The target is the phage XkdN-like protein.

Target sequence: MANDVKVKRIPIVLDKERHLVFDLNAFCELEEKFGSTSAAFEVLQDGSMKGIRTMLWAGLVHEDESLTEKEVGKLVSFSNIQVLADKITEAMSEGMPEAKN

Starting minibinder sequence: SKKLQKLADKFFDKQDDHLDAVEDEKDKEKKKVRKFLKKTLKKSKKLVKELDDADEETFIQLLIQFVGSAAMMIMMILYLFS

A model of the two together, with the target as the first chain:
């Protein structure tokens, strides 16, 4: 039985209940969106709402491949940005490999 | 904000564990990335502490910066363990 081979899915309520997953695929999507790892770092360091939107999109696209960043942008507001940051942080923590030998 | 600090502390603890796991890294380029990861982690811990005293505009900017820094740290970790 394969325990813990899948990244935990973090529930988040937006337009409906969705699940955030930040696994290797999610970070590959981010890299492709920005064109390179260096370009991704530059955008993420700028601290823009575009960065949040792209990260949220990358964590959601696994269960809705038709989802666009523009559609994700309609789900982000100043009223839910803190909850979004909480959920993104939790999902990123769960998506990381364990540091065990 | 208090919830985010708890979630961020869990995330930071994992990065500290990752830094320990690659402490003896011998590869020249991975050493540079490990050093950058350590600096980014320190800065991110400071950012999260600053959230409590921030006004509304600054709070949003710091929150976005923290989330971006966390993503950068994950990408660095994926490289270090590749």
């Amino acid at each position: 039985m394969a325990n813990d081979v899948k990244v935990k899915r973090i529930p988040i309520v937006l337009d409906k209940e969705r699940h955030l997953v930040f696994d290797l695929n999610a970070f590959c999507e981010l890299e492709e969106k920005f064109g390179s790892t260096s370009a991704a770092f530059e955008v993420l360091q700028d601290g823009s709402m575009k960065g949040i939107r792209t990260m949220l999109w990358a964590g959601l696209v696994h269960e809705d491949e038709s989802l666009t960043e523009k559609e994700v942008g309609k789900l982000v507001s100043f009223s839910n940005i803190q909850v979004l940051a909480d959920k993104i942080t939790e999902a990123m923590s769960e998506g990381m490999p364990e540091a065990k030998n | 904000s208090k919830k985010l600090q708890k979630l961020a502390d869990k995330f930071f603890d994992k990065q500290d564990d990752h830094l320990d796991a690659v402490e003896d890294e011998k590869d020249k380029e991975k050493k540079k990335v490990r050093k950058f990861l350590k600096k980014t982690l320190k800065k991110s811990k400071k950012l999260v502490k600053e959230l409590d005293d921030a006004d509304e505009e600054t709070f949003i900017q710091l929150l976005i910066q923290f989330v971006g820094s966390a993503a950068m740290m994950i990408m660095m970790i994926l490289y270090l363990f590749s």

Every structure and every verdict on binding here comes from computation, and none from experiment.

## Mutant 1: I64L/M72D

Q: The starting design is our first reference. On its third helix, I64 rests against target G47, S48, M49 and I52, and M72 against target F41, L44 and Q45. What does I64L/M72D do to binding?

A: It impairs predicted binding. L64 keeps only target M49 and I52, and D72 only F41. A carboxylate probably suits this oily patch poorly, but either replacement could be responsible.

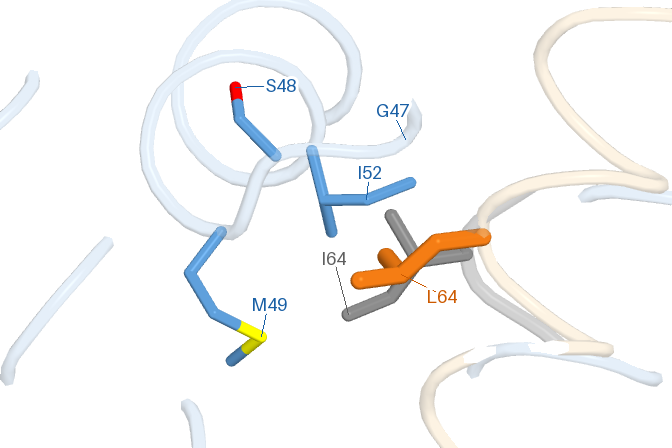
I64L beside target G47, S48, M49 and I52, with the old side chain gray, the new one orange and target residues blue. Here and below, any dashes link polar atoms that lie close in one sampled model; only those that persist from model to model count as bonds in the text.

## Mutant 2: L4Y/D17A

Q: On the binder's first helix, L4 lies against target D86, while D17 grazes target A99. Does L4Y/D17A compromise recognition?

A: Yes, modelled recognition suffers. Y4 meets target A85 and hydrogen-bonds to D86 and the Q82 backbone, but the binder shifts and its L7 loses target D86 and E90. The new bonds may not repay the disturbed packing.

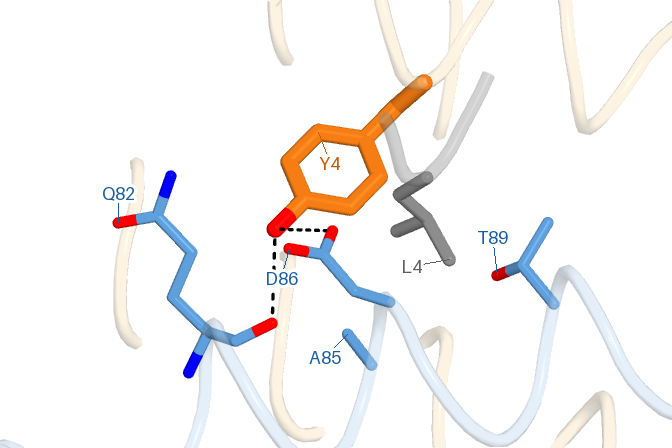
L4Y with target Q82, A85, D86 and T89.

## Mutant 3: L4K/K14E

Q: Binder L4 touches target D86, and binder K14 forms a salt bridge with target E98 and a hydrogen bond to the S93 backbone. Is L4K/K14E enhancing, neutral or detrimental for affinity?

A: Strongly detrimental, by prediction. No reliable pose emerges, so new contacts cannot be read. Glutamate could repel target E98 and cannot donate lysine's hydrogen bond, although L4K may share the blame.

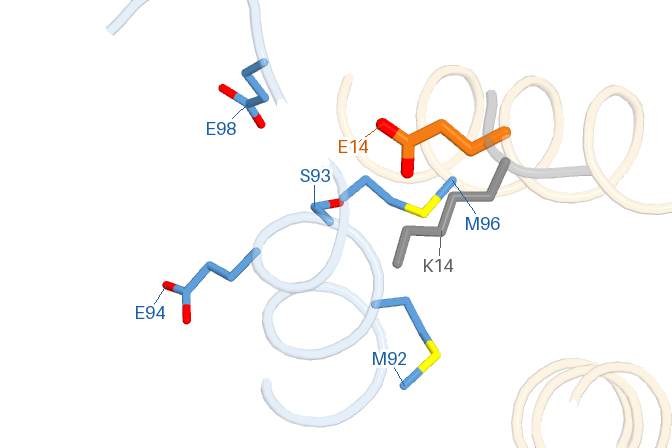
K14E with target M92, S93, E94, M96 and E98.

## Mutant 4: V67A

Q: V67, midway along the binder's third helix, nestles among target I52, M55 and A85. Is V67A an improvement or a regression over the reference?

A: A large predicted regression, and the binder cannot be placed with confidence. Alanine is likely too short to fill this hydrophobic hollow.

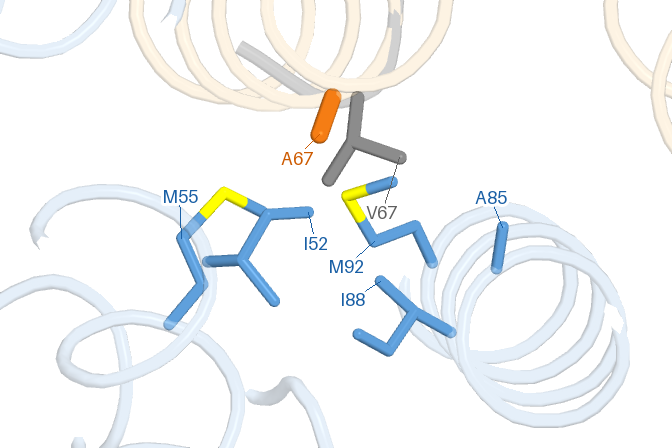
V67A laid onto the earlier design's pose, with target I52, M55, A85, I88 and M92.

## Mutant 5: K14R

Q: Return to binder K14, which links to target E98 and the backbone of S93. Does K14R make this a weaker binder?

A: Yes, it is predicted to be far weaker, with no trustworthy pose. Positive charge alone is apparently insufficient here. Arginine's longer reach and broad, flat tip may not fit where lysine does.

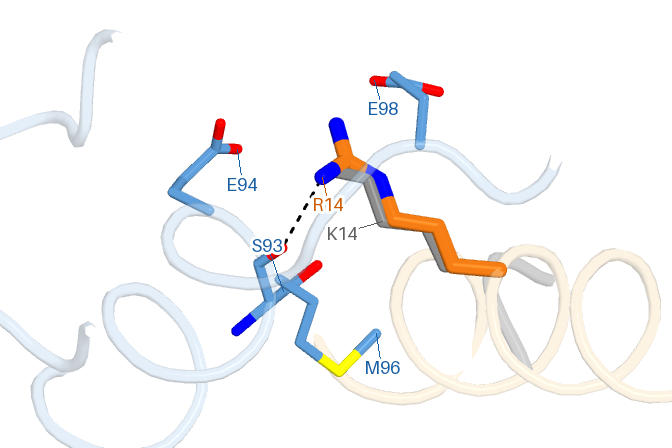
K14R with target S93, E94, M96 and E98.

## Mutant 6: S1Y/L78W

Q: S1, at the binder's tip, brushes target Q82, and L78, late in the third helix, leans on target F27. How does S1Y/L78W affect binding?

A: It greatly impairs computed binding and leaves the arrangement of the complex uncertain. Tryptophan may be too bulky beside target F27, but its effect cannot be separated from the tyrosine's.

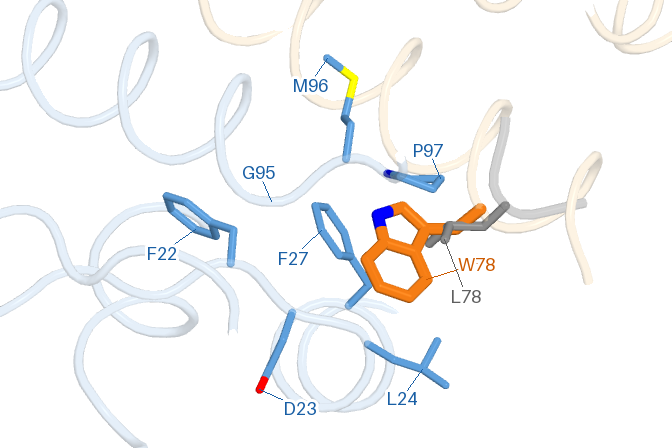
L78W with nearby target residues, including L24, F27, M96 and P97.

## Mutant 7: Q15A/G68V

Q: Binder Q15, on the first helix, contacts target M96, and G68, on the third, scarcely reaches target L44. Does Q15A/G68V compromise recognition?

A: Yes, predicted recognition is compromised. V68 reaches target I52 and M55, but A15 nearly lets go of target M96, and binder I60 and I64 lose target I81 and G47, respectively. Either the shorter side chain at 15 or crowding at 68 could explain the result.

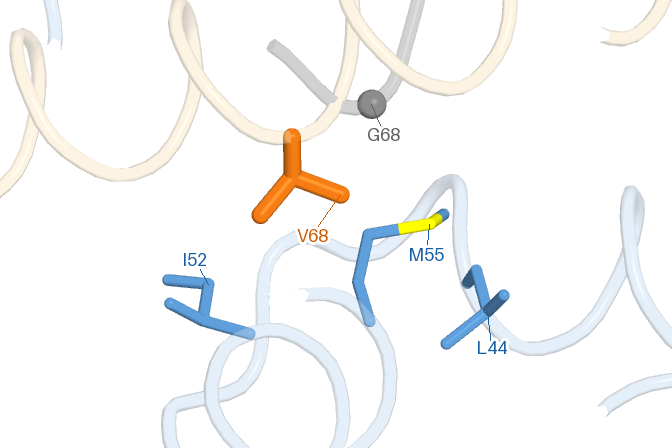
G68V with target L44, I52 and M55.

## Mutant 8: D17F

Q: Binder D17 makes only glancing contact with target A99, in a loop. How would you classify D17F for affinity: enhancing, neutral or detrimental?

A: Detrimental, in the model. F17 settles onto target A99, while binder H18 loses that same partner and binder Q15 loses target M96. The ring seems to displace existing contacts more than it adds to them.

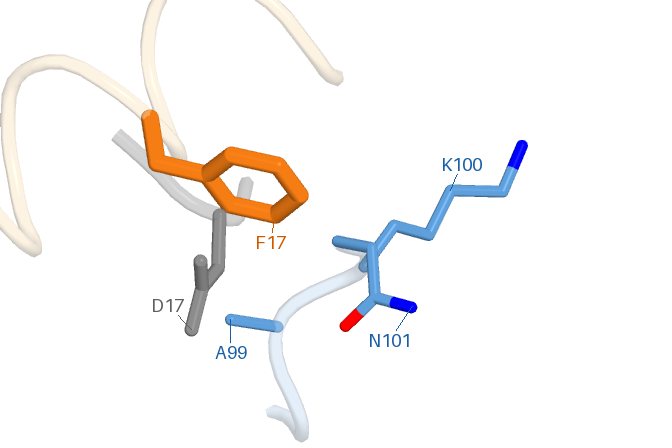
D17F with target A99, K100 and N101.

## Mutant 9: I74V

Q: I74, on the binder's third helix, sits among target F27, M92 and M96. In terms of binding, is I74V an improvement or a regression?

A: A large predicted improvement, and this mutant becomes the reference. V74 keeps the same partners, and F36 on the binder's second helix now meets target F41. Valine is still hydrophobic and branched, but one carbon smaller, which may let the surfaces seat more comfortably.

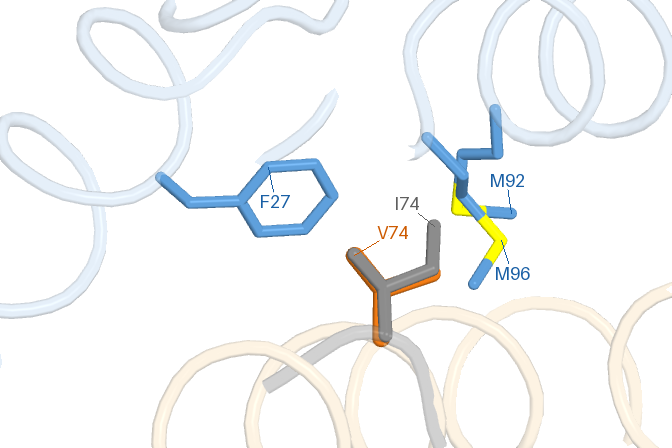
I74V with target F27, M92 and M96.

## Mutant 10: S69L

Q: In the new reference, S69 on the third helix has no lasting contact with the target. Does S69L weaken binding?

A: Yes, predicted binding is much weaker. L69 reaches target Q45, but on the first helix, binder K3, F11 and Q15 lose target D86, S93 and M96, respectively. In this particular sequence, the added bulk may change how the helices sit on the target.

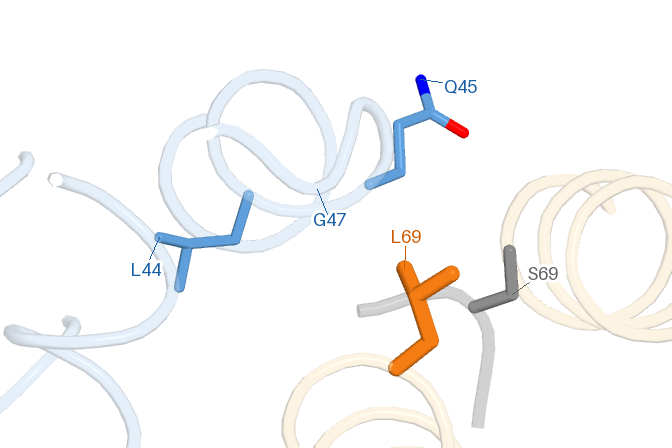
S69L with target L44, Q45 and G47.

## Mutant 11: L7K

Q: Binder L7 lies across D86, T89 and E90 on a target helix. What does L7K do to binding?

A: It severely impairs modelled binding. K7 only skims those residues, the pose moves, and binder K3 and L4 come away from target D86. Acidic neighbours might seem to invite lysine, but leucine probably serves better by covering the nonpolar parts of their side chains and of target T89.

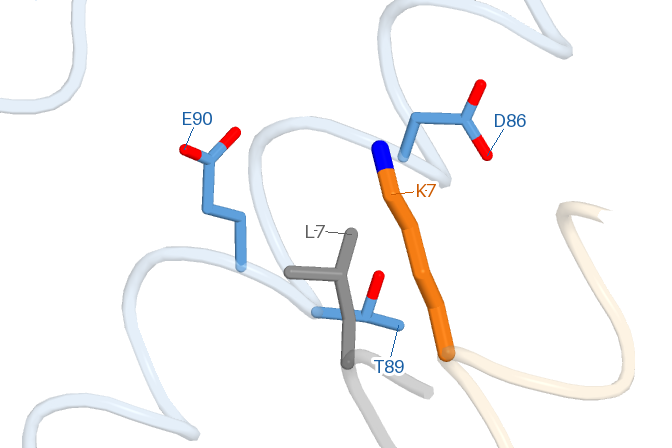
L7K with target D86, T89 and E90.

## Mutant 12: Q15V/F59Y

Q: Binder Q15 touches target M96, and F59, early in the third helix, rests on target Q82. Does Q15V/F59Y compromise recognition?

A: No, predicted recognition improves, and both replacements join I74V in the reference. V15 still touches target M96, while Y59 keeps its contact with target Q82 and adds a hydrogen bond to it. A nonpolar partner for methionine and a hydroxyl for glutamine both make chemical sense, though neither is tested alone.

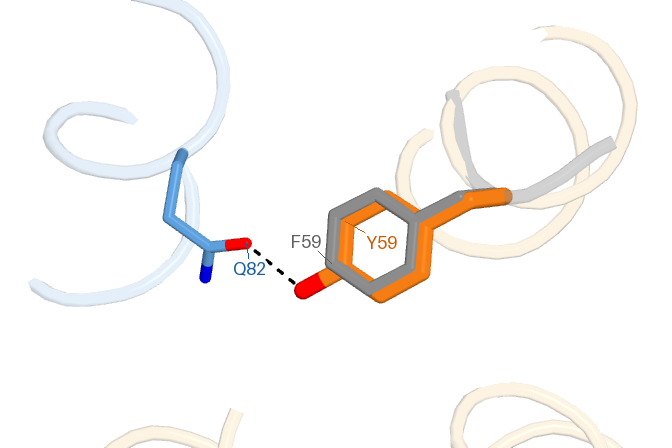
F59Y with target Q82.

## Mutant 13: A21Y

Q: A21, on the binder's first helix, just reaches target A99. Is the effect of A21Y on affinity enhancing, neutral or detrimental?

A: Neutral, as computed, so the reference stands. Y21 lies against target K100, while binder I77 and L78 lose target P97. The gain and losses along this edge may roughly cancel.

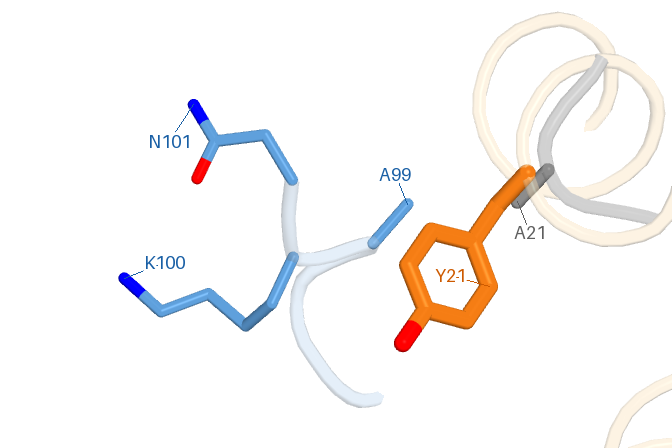
A21Y with target A99, K100 and N101.

## Mutant 14: V67L/S69L

Q: Binder V67 now contacts target I52, M55, A85 and I88, and binder S69 grazes target L44. Is V67L/S69L an improvement or a regression over the reference?

A: A predicted improvement, and both replacements are carried forward. L67 holds target I52, A85 and I88, and L69 meets target Q45. Farther along, binder M75 gains target E31 and binder L78 gains target L24.

Recall that S69L alone fares badly. Leucine at 67 may reseat the helix so that L69 fits, but the reference has also acquired Q15V/F59Y, so we cannot credit V67L alone.

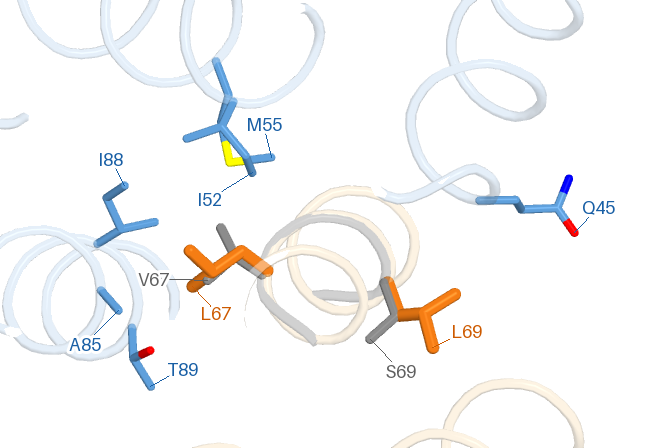
V67L/S69L with target Q45, I52, M55, A85, I88 and T89.

## Mutant 15: G68W/M72S

Q: Binder G68 lightly touches target L44, I52 and M55, while binder M72 spans target F41, L44 and Q45. Does G68W/M72S make a weaker binder?

A: Yes, a far weaker one in the prediction. W68 reaches target F34, L44, G51 and M55, but S72 retains only L44. Binder A71 also loses target L44, and binder V74 loses target M92. Tryptophan may prop the surfaces apart, serine may leave a hydrophobic patch uncovered, or both.

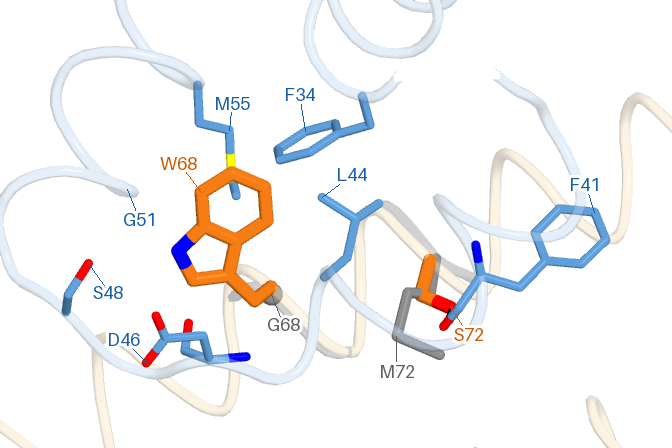
G68W/M72S with surrounding target residues, including F34, F41, L44, G51 and M55.

## Mutant 16: F66W

Q: F66, on the binder's third helix, sets its ring against target T89. What happens to binding with F66W?

A: Predicted binding is essentially unchanged, and the reference keeps F66. W66 maintains the contact and hydrogen-bonds to target T89, while binder L69 and L78 lose target Q45 and L24. Either aromatic ring appears adequate, with the extra bond perhaps offset by those losses.

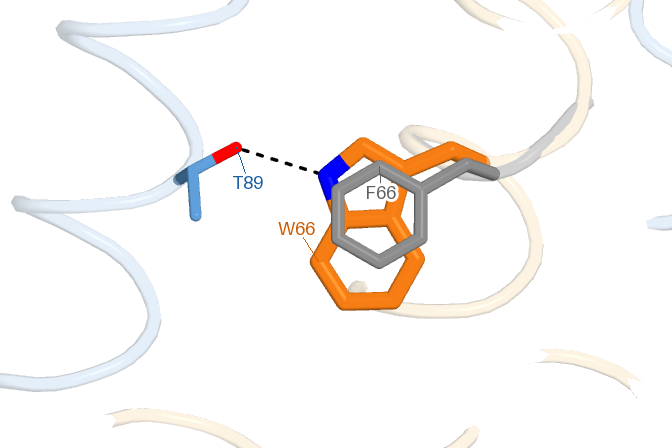
F66W with target T89.

## Mutant 17: L7F/A70L

Q: Binder L7 covers target D86, T89 and E90, whereas A70, on the third helix, has no consistent target partner. Does L7F/A70L compromise recognition?

A: Yes, computed recognition declines. F7 keeps only target T89, L70 joins it there, and binder F66 loses its own contact with that threonine. The two enlarged side chains may be crowding one small spot.

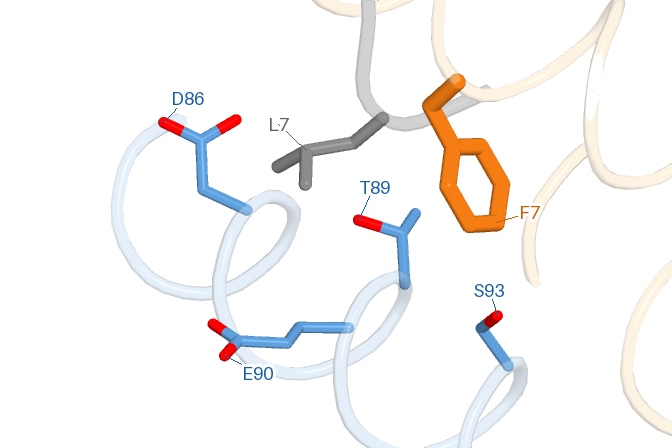
L7F with target D86, T89, E90 and S93.

## Mutant 18: I64P

Q: Binder I64 meets the target's loop residues G47 and S48, along with M49 and I52. Would you call I64P enhancing, neutral or detrimental for affinity?

A: Neutral, by prediction, and I64 stays in the reference. P64 retains all of those partners except M49. Proline usually strains a helix, and the contacts do not explain why it is tolerated here.

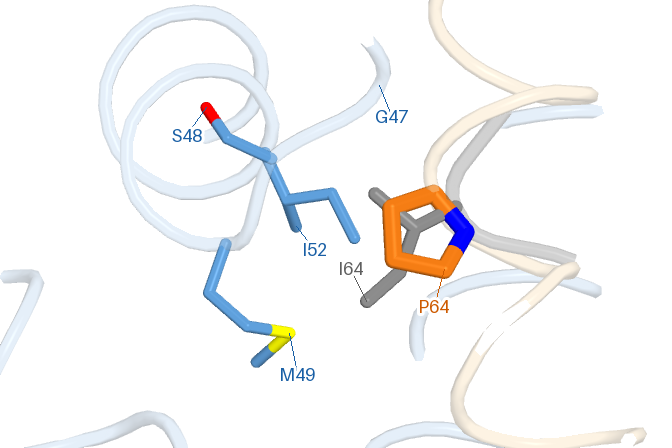
I64P with target G47, S48, M49 and I52.

## Mutant 19: L4E/L67K

Q: Binder L4 now only brushes target A85, D86 and T89, while binder L67 sits among target I52, A85 and I88. Does L4E/L67K weaken binding?

A: Yes, expected binding is far weaker. E4 finds no steady partner, and K67 leaves target I52 and I88, keeping A85 and forming a salt bridge with D86. The pose shifts, and binder L7 loses target D86 and T89. Lysine probably turns away from the hydrophobic hollow, though glutamate near target D86 may also hurt.

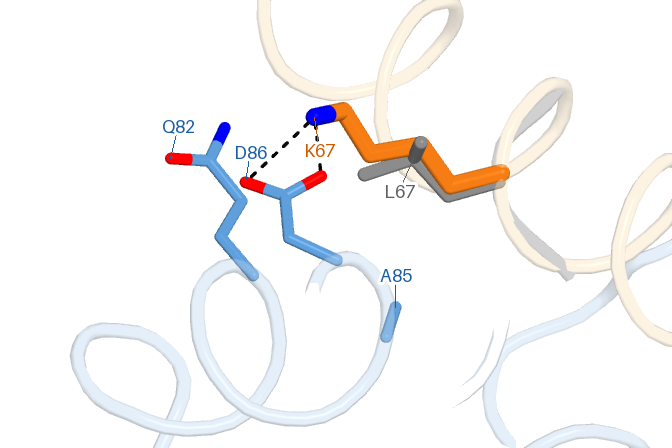
L67K with target Q82, A85 and D86, the old binder laid onto the new pose.

## The best design

The best design of the series carries Q15V/F59Y/V67L/S69L/I74V. Its interface is modelled with confidence, and it is predicted to bind far better than the starting design.

Final sequence: SKKLQKLADKFFDKVDDHLDAVEDEKDKEKKKVRKFLKKTLKKSKKLVKELDDADEETYIQLLIQFLGLAAMMVMMILYLFS

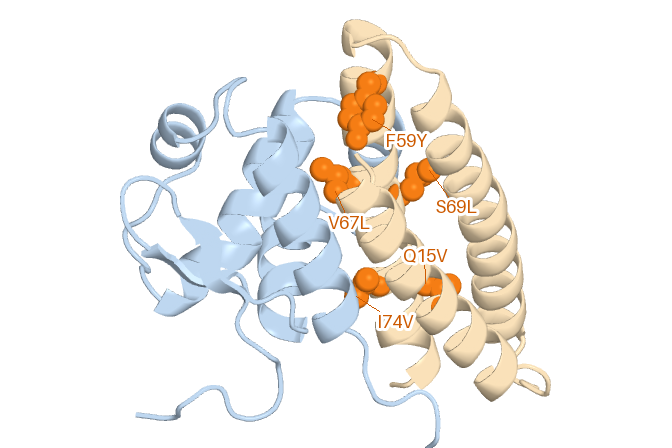
The whole final complex, with the target pale blue, the binder pale orange and side chains that differ from the start as orange spheres.

## What this target wants

The predictions favor a third helix with hydrophobic side chains of carefully matched size. Valine at binder position 74, against target F27, M92 and M96, is the clearest single gain. Position 67 suits valine or leucine against target I52, A85 and I88, and leucine at 69 is favored only in a design that also has L67, V15 and Y59. Binder G68, M72 and L78 are best kept, although the evidence for each comes from paired replacements. Position 66 accepts phenylalanine or tryptophan against target T89.

On the first helix, the predictions favor leucine at 7 across target D86, T89 and E90, and specifically lysine at 14 for the backbone of target S93. Binder F11 and H18 contact target M96 at both start and finish, but are never varied. Valine at 15, also against M96, is favored together with tyrosine at 59 against target Q82.

They argue against alanine at 67, arginine at 14, and charges in place of the binder's hydrophobic contacts, even near acidic target residues. Aromatic rings at the edge, at binder positions 17 and 21, bring no predicted benefit. Above all, avoid a new contact that comes at the cost of packing already in place.